Designing a minibinder for the cyanophage Pam3 baseplate plug protein gp18

A protein surface that mixes greasy side chains with charged ones is an awkward thing to cover. Nonpolar groups benefit from being hidden from water, while charges and exposed backbone need new partners once that water is gone. Our target, a gp18 domain-containing plug protein from the baseplate of cyanophage Pam3, poses this problem across a patch of strands and loops.

The target sequence: MKRIPLRPVPAQTLSVVLSGQNCQIAVHQKSTGLYLDLELDNAPIVTTVLCHDRVRLVRAAYLGFVGDLAFVDTQGHADPQYQDLGSRFVLAYLEPLEL

The starting design, a helical minibinder of 94 residues: GLSVAEQIRAYLKSKKAKKFLKKFMKKNKKKTKKLLKKIKKAKSEEDVVNTAFELVQFVEHNVDPGLAAEALAFMGELYKIMAQYDRKLLKEIQ

Predicted structure:
């Protein structure tokens, strides 16, 4: 399990290599919650997924992403919001052997 | 206690869920019926959870703005139930 570093800002995009996959992750805050987009090798895998505490964000192996993503509230069970990204709210990469 | 699969099915049969689904299905009937049937007929708890997630994604991407608040409530209840299933995997993060 690997932590993906995030900044406590309303919108961000980052590039990261996860299990040999060139990923682009966008995280953006709306009034209704925090949303995530994932691209792999410039192809969208999931878009505008509402983030909930400890709910897997990709899930389906047929989407072609190895592993999974989930937000974790390290202090309770609250859904993530931008103010505490990178501290209380951690984006975790779940490696394929962990699934 | 009820399994996660049983909780998902029970919620989808509830008055609240049916009320939202009736409104949502005015424009999204075919795929919504297909997903609900798949949840009903699924043989494993994993298939129920994965199909519920697919339904939530479909609602998120296809709901009209006038139903957005009701859609968030509908999705939120399903997310709470699905989190029980995923927490088993994620307990070891702490």

Every structure and outcome here comes from computed predictions of the interface, and none from measurement. Each candidate is compared with the template, meaning the best design so far, and all replacements are in the binder.

Does Tyr79Gln hurt or help binding to the target? Prediction: it hurts. Tyr79, on the binder's fourth helix, rests against target His52 and Val55. With glutamine there, the binder cannot be placed reliably on the target. Losing the broad ring may be costly when nothing else makes up for it.

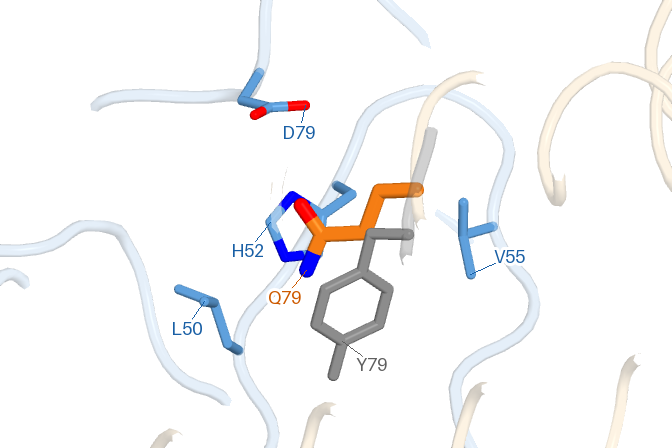
Tyr79Gln, with the old side chain in gray, the new one in orange, and target Leu50, His52, Val55 and Asp79 in blue. Dashes in these pictures mark polar contacts in a single prediction; the description keeps to bonds found in a majority of the models.

Does Ala83Arg improve binding, or is it a liability? Prediction: neither, it is about neutral. This fourth-helix alanine only grazes target Asp53, Arg54 and Val55. Arginine hydrogen-bonds to the Asp53 backbone and forms a salt bridge with target Asp79, but the cost of immobilizing a long, well-hydrated side chain may cancel the benefit. The template keeps alanine.

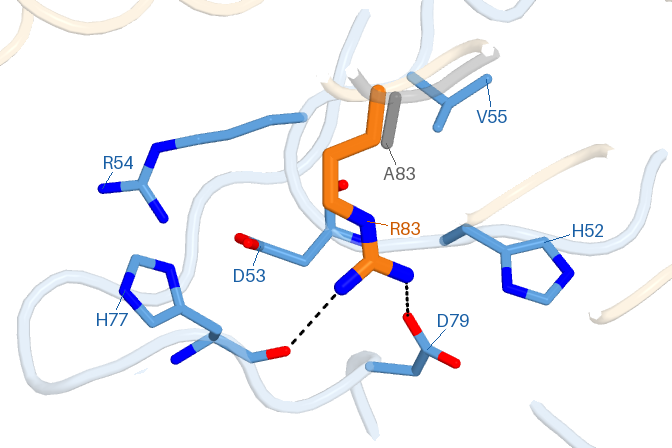
Ala83Arg beside target Asp53, Arg54, Val55 and Asp79.

Is the Leu72Ser version a better binder than the template? Prediction: no, it is a poorer one. Leu72, also on the fourth helix, leans on target Thr32, and the serine candidate has no dependable modelled position. Serine may be too small to cover this loop, and it supports a helix less well.

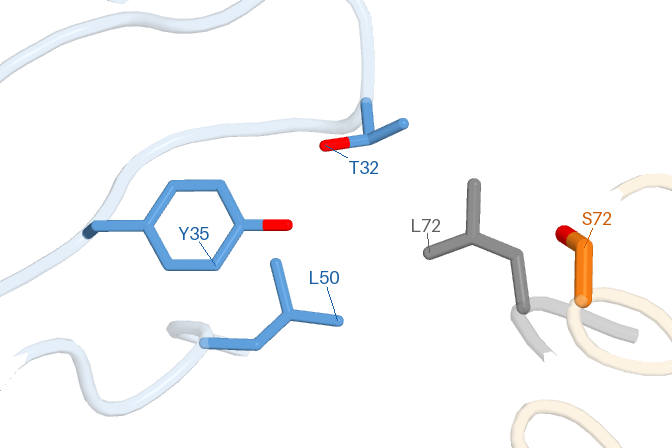
Leu72Ser near target Thr32, Tyr35 and Leu50.

Is binding lower or higher after Glu60Gln and Asp86Asn together? Prediction: lower. Glu60, on the third helix, brushes target Tyr35 and Thr48. Asp86, on the fourth, hydrogen-bonds to the backbone of target Arg56 and pairs with Arg59. With both acids neutralized, the arrangement of the complex becomes uncertain. Losing the salt bridge is a plausible cause, though this candidate cannot separate the two replacements.

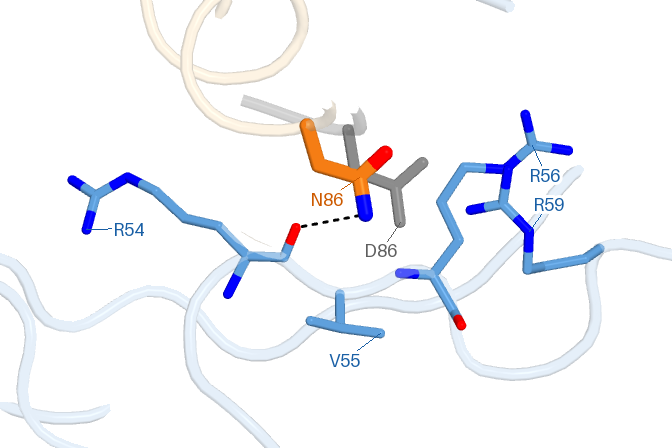
Asp86Asn facing target Arg54, Val55, Arg56 and Arg59.

Would Leu90Phe be a gain or a loss for binding? Prediction: a large gain. On the fourth helix, Leu90 sits against target Arg54, Ala70 and Leu94. Phenylalanine keeps these neighbors and also reaches Met1 and Val72, suggesting that the ring fills a mostly nonpolar hollow more completely. Binder Asn50 and Leu89 also settle against target Arg59 and Arg56, respectively. This candidate becomes the template.

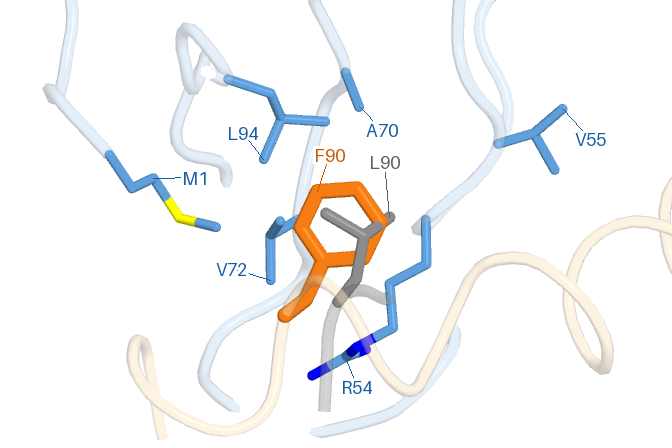
Leu90Phe among target Met1, Arg54, Ala70, Val72 and Leu94.

Is Leu72His a gain-of-affinity replacement? Prediction: yes, affinity improves. Histidine lies against target Thr32 as leucine does, and elsewhere binder Glu60 gains a hydrogen bond to target Tyr35. A side chain with both bulk and polarity may suit a threonine neighbor, although the local contact does not show why. His72 joins the template.

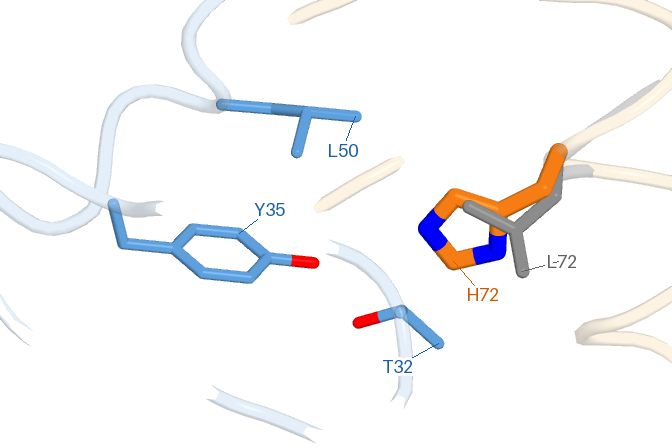
Leu72His near target Thr32, Tyr35 and Leu50.

Does Ile81Lys hurt or help binding? Prediction: it helps. Neither residue at this fourth-helix position makes lasting contact with the target, although binder Gln57 now meets target Val49. The effect is presumably indirect, and the contacts leave it largely unexplained. Lys81 is carried forward.

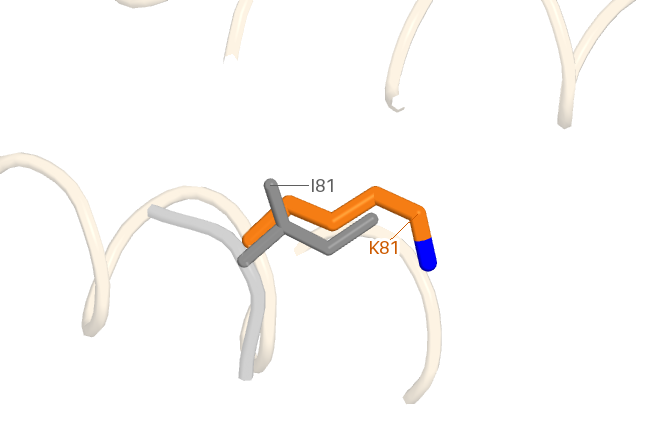
Ile81Lys, with no target residue close enough to be drawn.

Does Glu60Lys improve binding, or is it a liability? Prediction: it is a serious liability. Lysine still lies against target Tyr35, but the glutamate's hydrogen bond is gone, and binder His61 loses its hold on target Thr48. The tyrosine hydroxyl probably prefers an acceptor here, a role lysine's side chain cannot play.

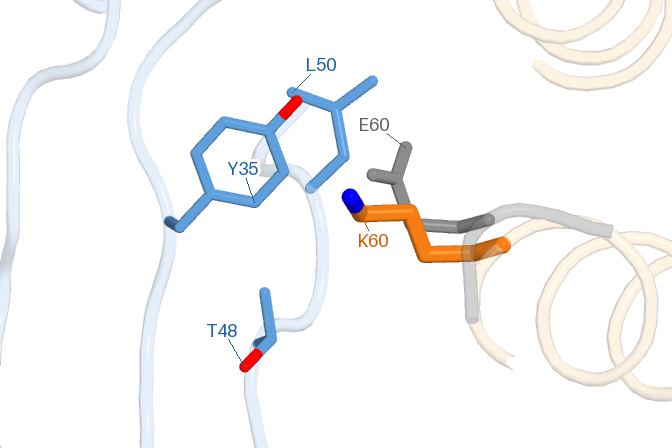
Glu60Lys beside target Tyr35, Thr48 and Leu50.

Is the Val49Asp version a better binder than the template? Prediction: no, it is far poorer. The binder's Val49, on the third helix, only skims target Arg59. Aspartate forms salt bridges with target Arg56 and Arg59, and binder Asp86 also pairs with Arg56, while binder Leu89 parts from target Leu99. These attractive-looking charge pairs may not repay the cost of stripping water from the aspartate and disturbing nearby packing.

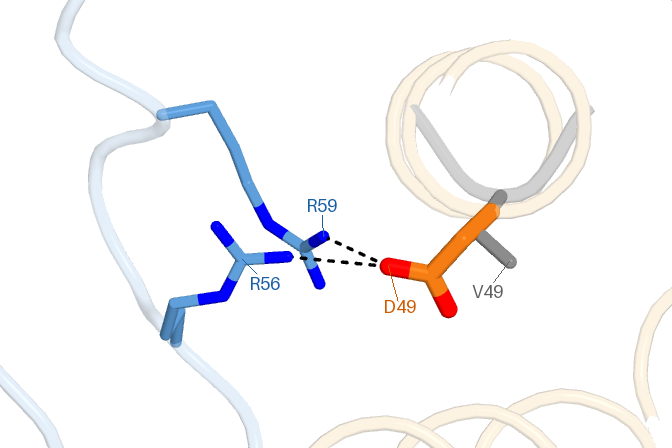
Val49Asp with target Arg56 and Arg59.

Is binding lower or higher after Asp86Gln? Prediction: much lower. Asp86 nestles against target Val55 and Arg56, hydrogen-bonds to the Arg56 backbone and offsets the charge of Arg59. The glutamine candidate yields no trustworthy model of the complex. Being longer and neutral, glutamine probably cannot serve both the backbone and the arginine.

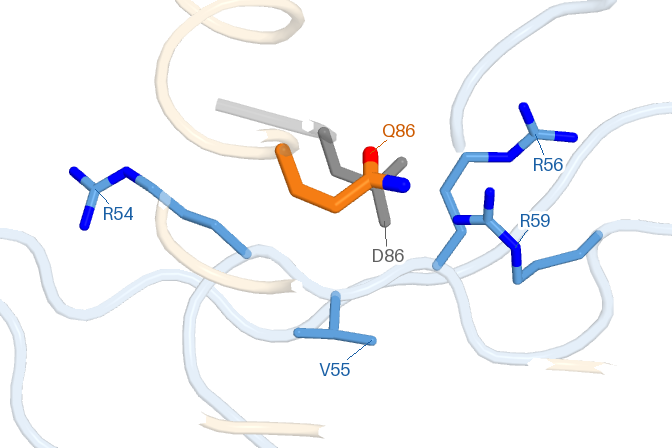
Asp86Gln facing target Arg54, Val55, Arg56 and Arg59.

Would Val49Leu be a gain or a loss for binding? Prediction: a loss. Like valine, leucine makes only glancing contact with target Arg59, but neighboring binder Asn50 loses its hydrogen bond to that arginine. Taken with the aspartate result, this suggests that valine's compact, nonpolar shape helps keep its surroundings in place.

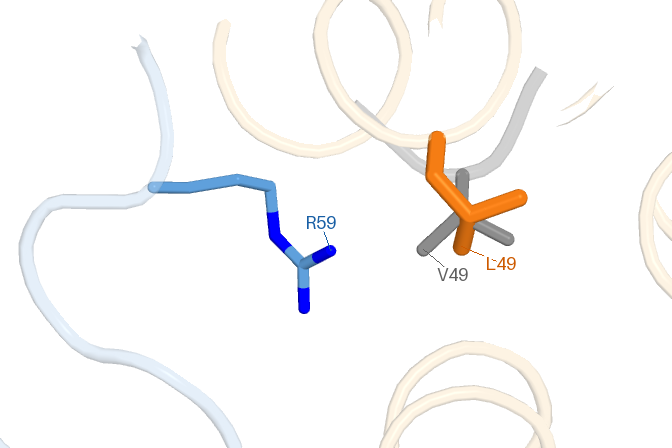
Val49Leu next to target Arg59.

Is Phe90Met a gain-of-affinity replacement? Prediction: no, it sharply reduces affinity. Methionine retains target Arg54, Val72 and Leu94 but misses Met1 and Ala70, and binder Leu89 slips away from target Arg56 and Leu99. A flexible nonpolar chain seems a poor substitute for a flat, rigid ring.

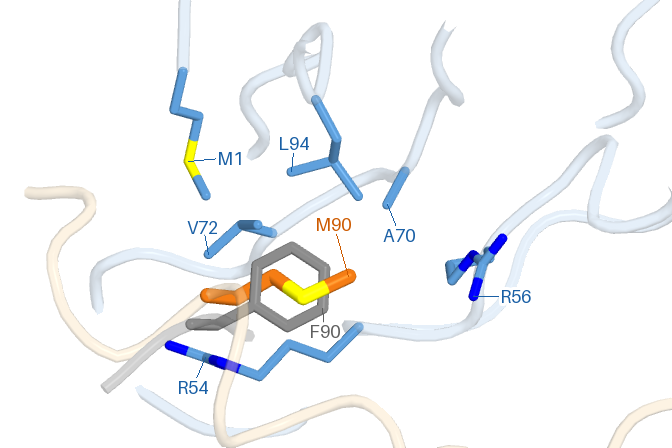
Phe90Met among target Met1, Arg54, Ala70, Val72 and Leu94.

Does Phe90Leu hurt or help binding? Prediction: it hurts badly. Restoring the original leucine gives up target Met1 and Val72. Packing is also lost between binder His61 and target Thr48, and between binder Leu89 and target Arg56. The ring's reach appears to matter in this template too.

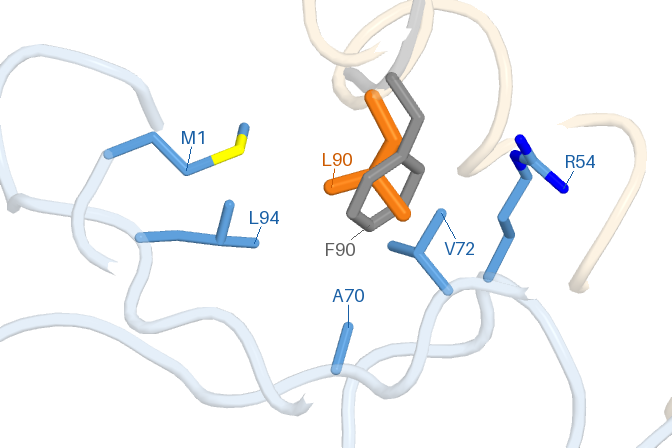
Phe90Leu with target Met1, Arg54, Ala70, Val72 and Leu94.

Does Ala83Gly improve binding, or is it a liability? Prediction: it is a major liability. Locally, only a faint contact with target Asp53 disappears, but farther away binder Glu60 lets go of target Tyr35 and binder His61 loses its hydrogen bond to the target's Thr48 backbone. Since arginine is tolerated here, the likely trouble is that glycine loosens the helix and shifts how the binder sits.

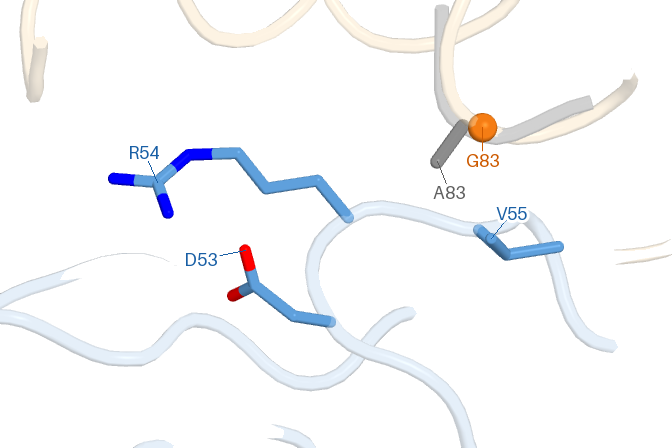
Ala83Gly beside target Asp53, Arg54 and Val55.

Is the version with Phe90Trp and Ile93Glu a better binder than the template? Prediction: no, it is much poorer. Tryptophan keeps the phenylalanine's partners and adds a hydrogen bond to the backbone of target Arg54. In the binder's closing loop, Ile93 covers target Met1 and Val72, whereas glutamate finds no stable partner. A charge may be unwelcome on that greasy patch, or tryptophan may be too bulky, and the pair leaves this unresolved.

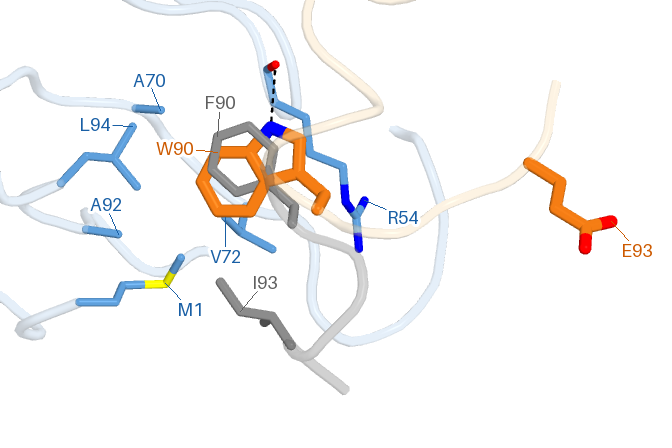
Phe90Trp and Ile93Glu near target Met1, Arg54, Ala70, Val72 and Leu94.

Is binding lower or higher after Phe90Asn? Prediction: far lower. Asparagine gives up the ring's close packing and merely brushes target Arg56 and Leu94, while binder Leu89 loses target Arg56 and Leu99. It is probably both too short and too polar for the hollow.

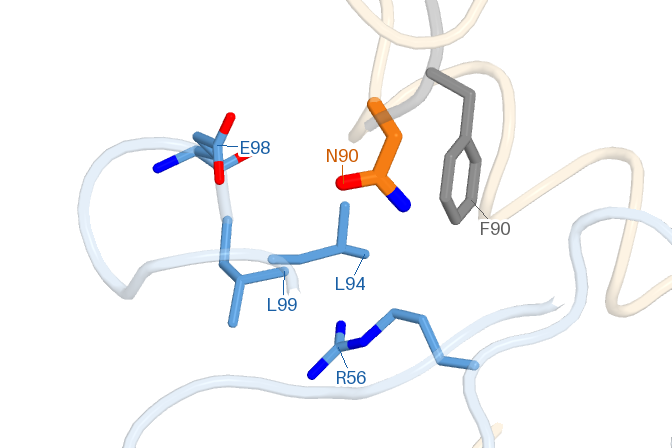
Phe90Asn, with the old binder laid onto the new pose, near target Arg56, Leu94, Glu98 and Leu99.

Would Glu60Asp with Tyr79Ser be a gain or a loss for binding? Prediction: a gain. Asp60 preserves the hydrogen bond to target Tyr35 and also touches Leu50. Ser79 keeps target His52 but releases Leu50 and Val55. Binder Gln57 and Met75 now close in on Leu50, with Gln57 hydrogen-bonding to its backbone. In exchange, binder His61 loses its bond to the target's Thr47 backbone and its packing against Thr48, and binder His72 leaves target Thr32. The shorter side chains may let the helices reseat around Leu50, but neither can be credited alone. Both enter the template.

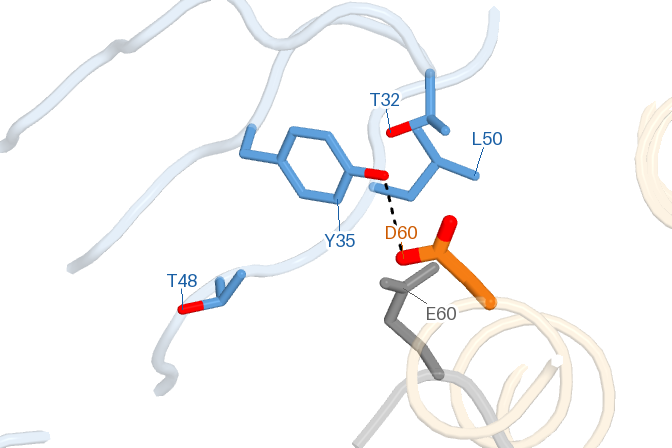
Glu60Asp near target Thr32, Tyr35, Thr48 and Leu50.

Are Phe53Leu and Phe90Asn a gain-of-affinity pair? Prediction: no, they greatly reduce affinity. Phe53, on the third helix, spans target Val49, Val55, Leu57 and Arg59, while leucine reaches only Val55 and Arg59. Asn90 is left just grazing target Arg54. Binder His72 regains target Thr32, but binder Ala83, Asp86 and Leu89 lose interactions with target Arg54 or Arg56. Phe90Asn alone is already very damaging in the previous template, so the share due to Phe53Leu is unknown.

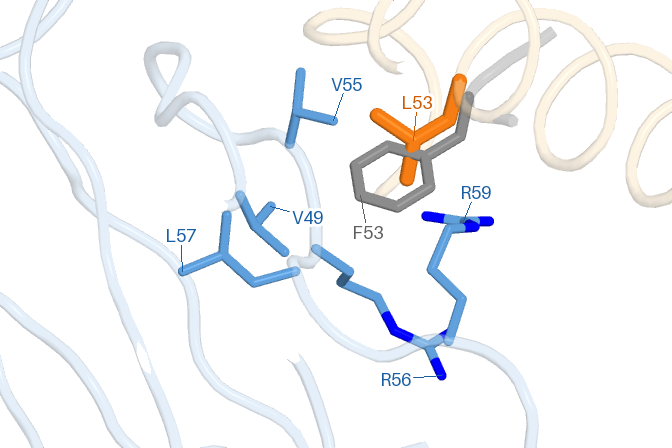
Phe53Leu against target Val49, Val55, Leu57 and Arg59.

The best design overall carries Glu60Asp, Leu72His, Tyr79Ser, Ile81Lys and Leu90Phe. It is predicted to bind far better than the starting design, and its interface is modelled with confidence.

Its sequence: GLSVAEQIRAYLKSKKAKKFLKKFMKKNKKKTKKLLKKIKKAKSEEDVVNTAFELVQFVDHNVDPGLAAEAHAFMGELSKKMAQYDRKLFKEIQ

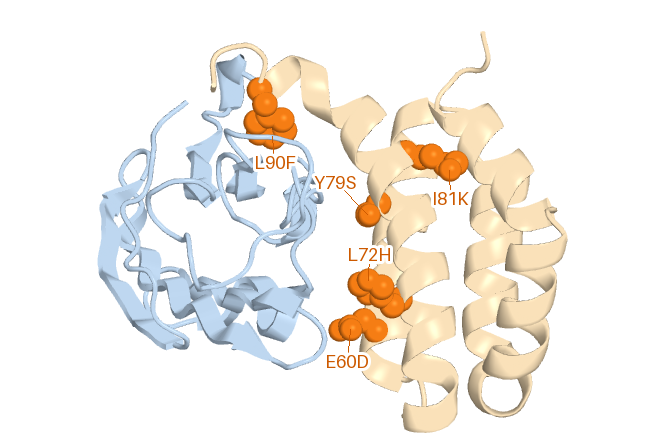
The whole final complex, with the target in pale blue, the binder in pale orange and the side chains that differ from the start as orange spheres.

The predictions favor a binder that combines nonpolar packing with well-placed acids. The clearest preference is for phenylalanine at binder position 90, against target Met1, Arg54, Ala70, Val72 and Leu94, where leucine, methionine and asparagine all do much worse. Binder Phe53 and Ile93 cover further nonpolar surface and look worth keeping, though neither is tested alone. Position 86 favors aspartate, which meets the target's Arg56 backbone and Arg59, and position 60 favors an acid that can hydrogen-bond to target Tyr35.

Around these binder anchors, the predictions prefer valine at 49, histidine at 72 and lysine at 81, with serine at 79 supported only alongside Asp60. They argue against glycine at 83, lysine at 60, serine at 72, glutamine at 79 or 86, and leucine or aspartate at 49. Extra salt bridges bring no predicted benefit where they are tried, so a nearby target charge is not reason enough to add its opposite.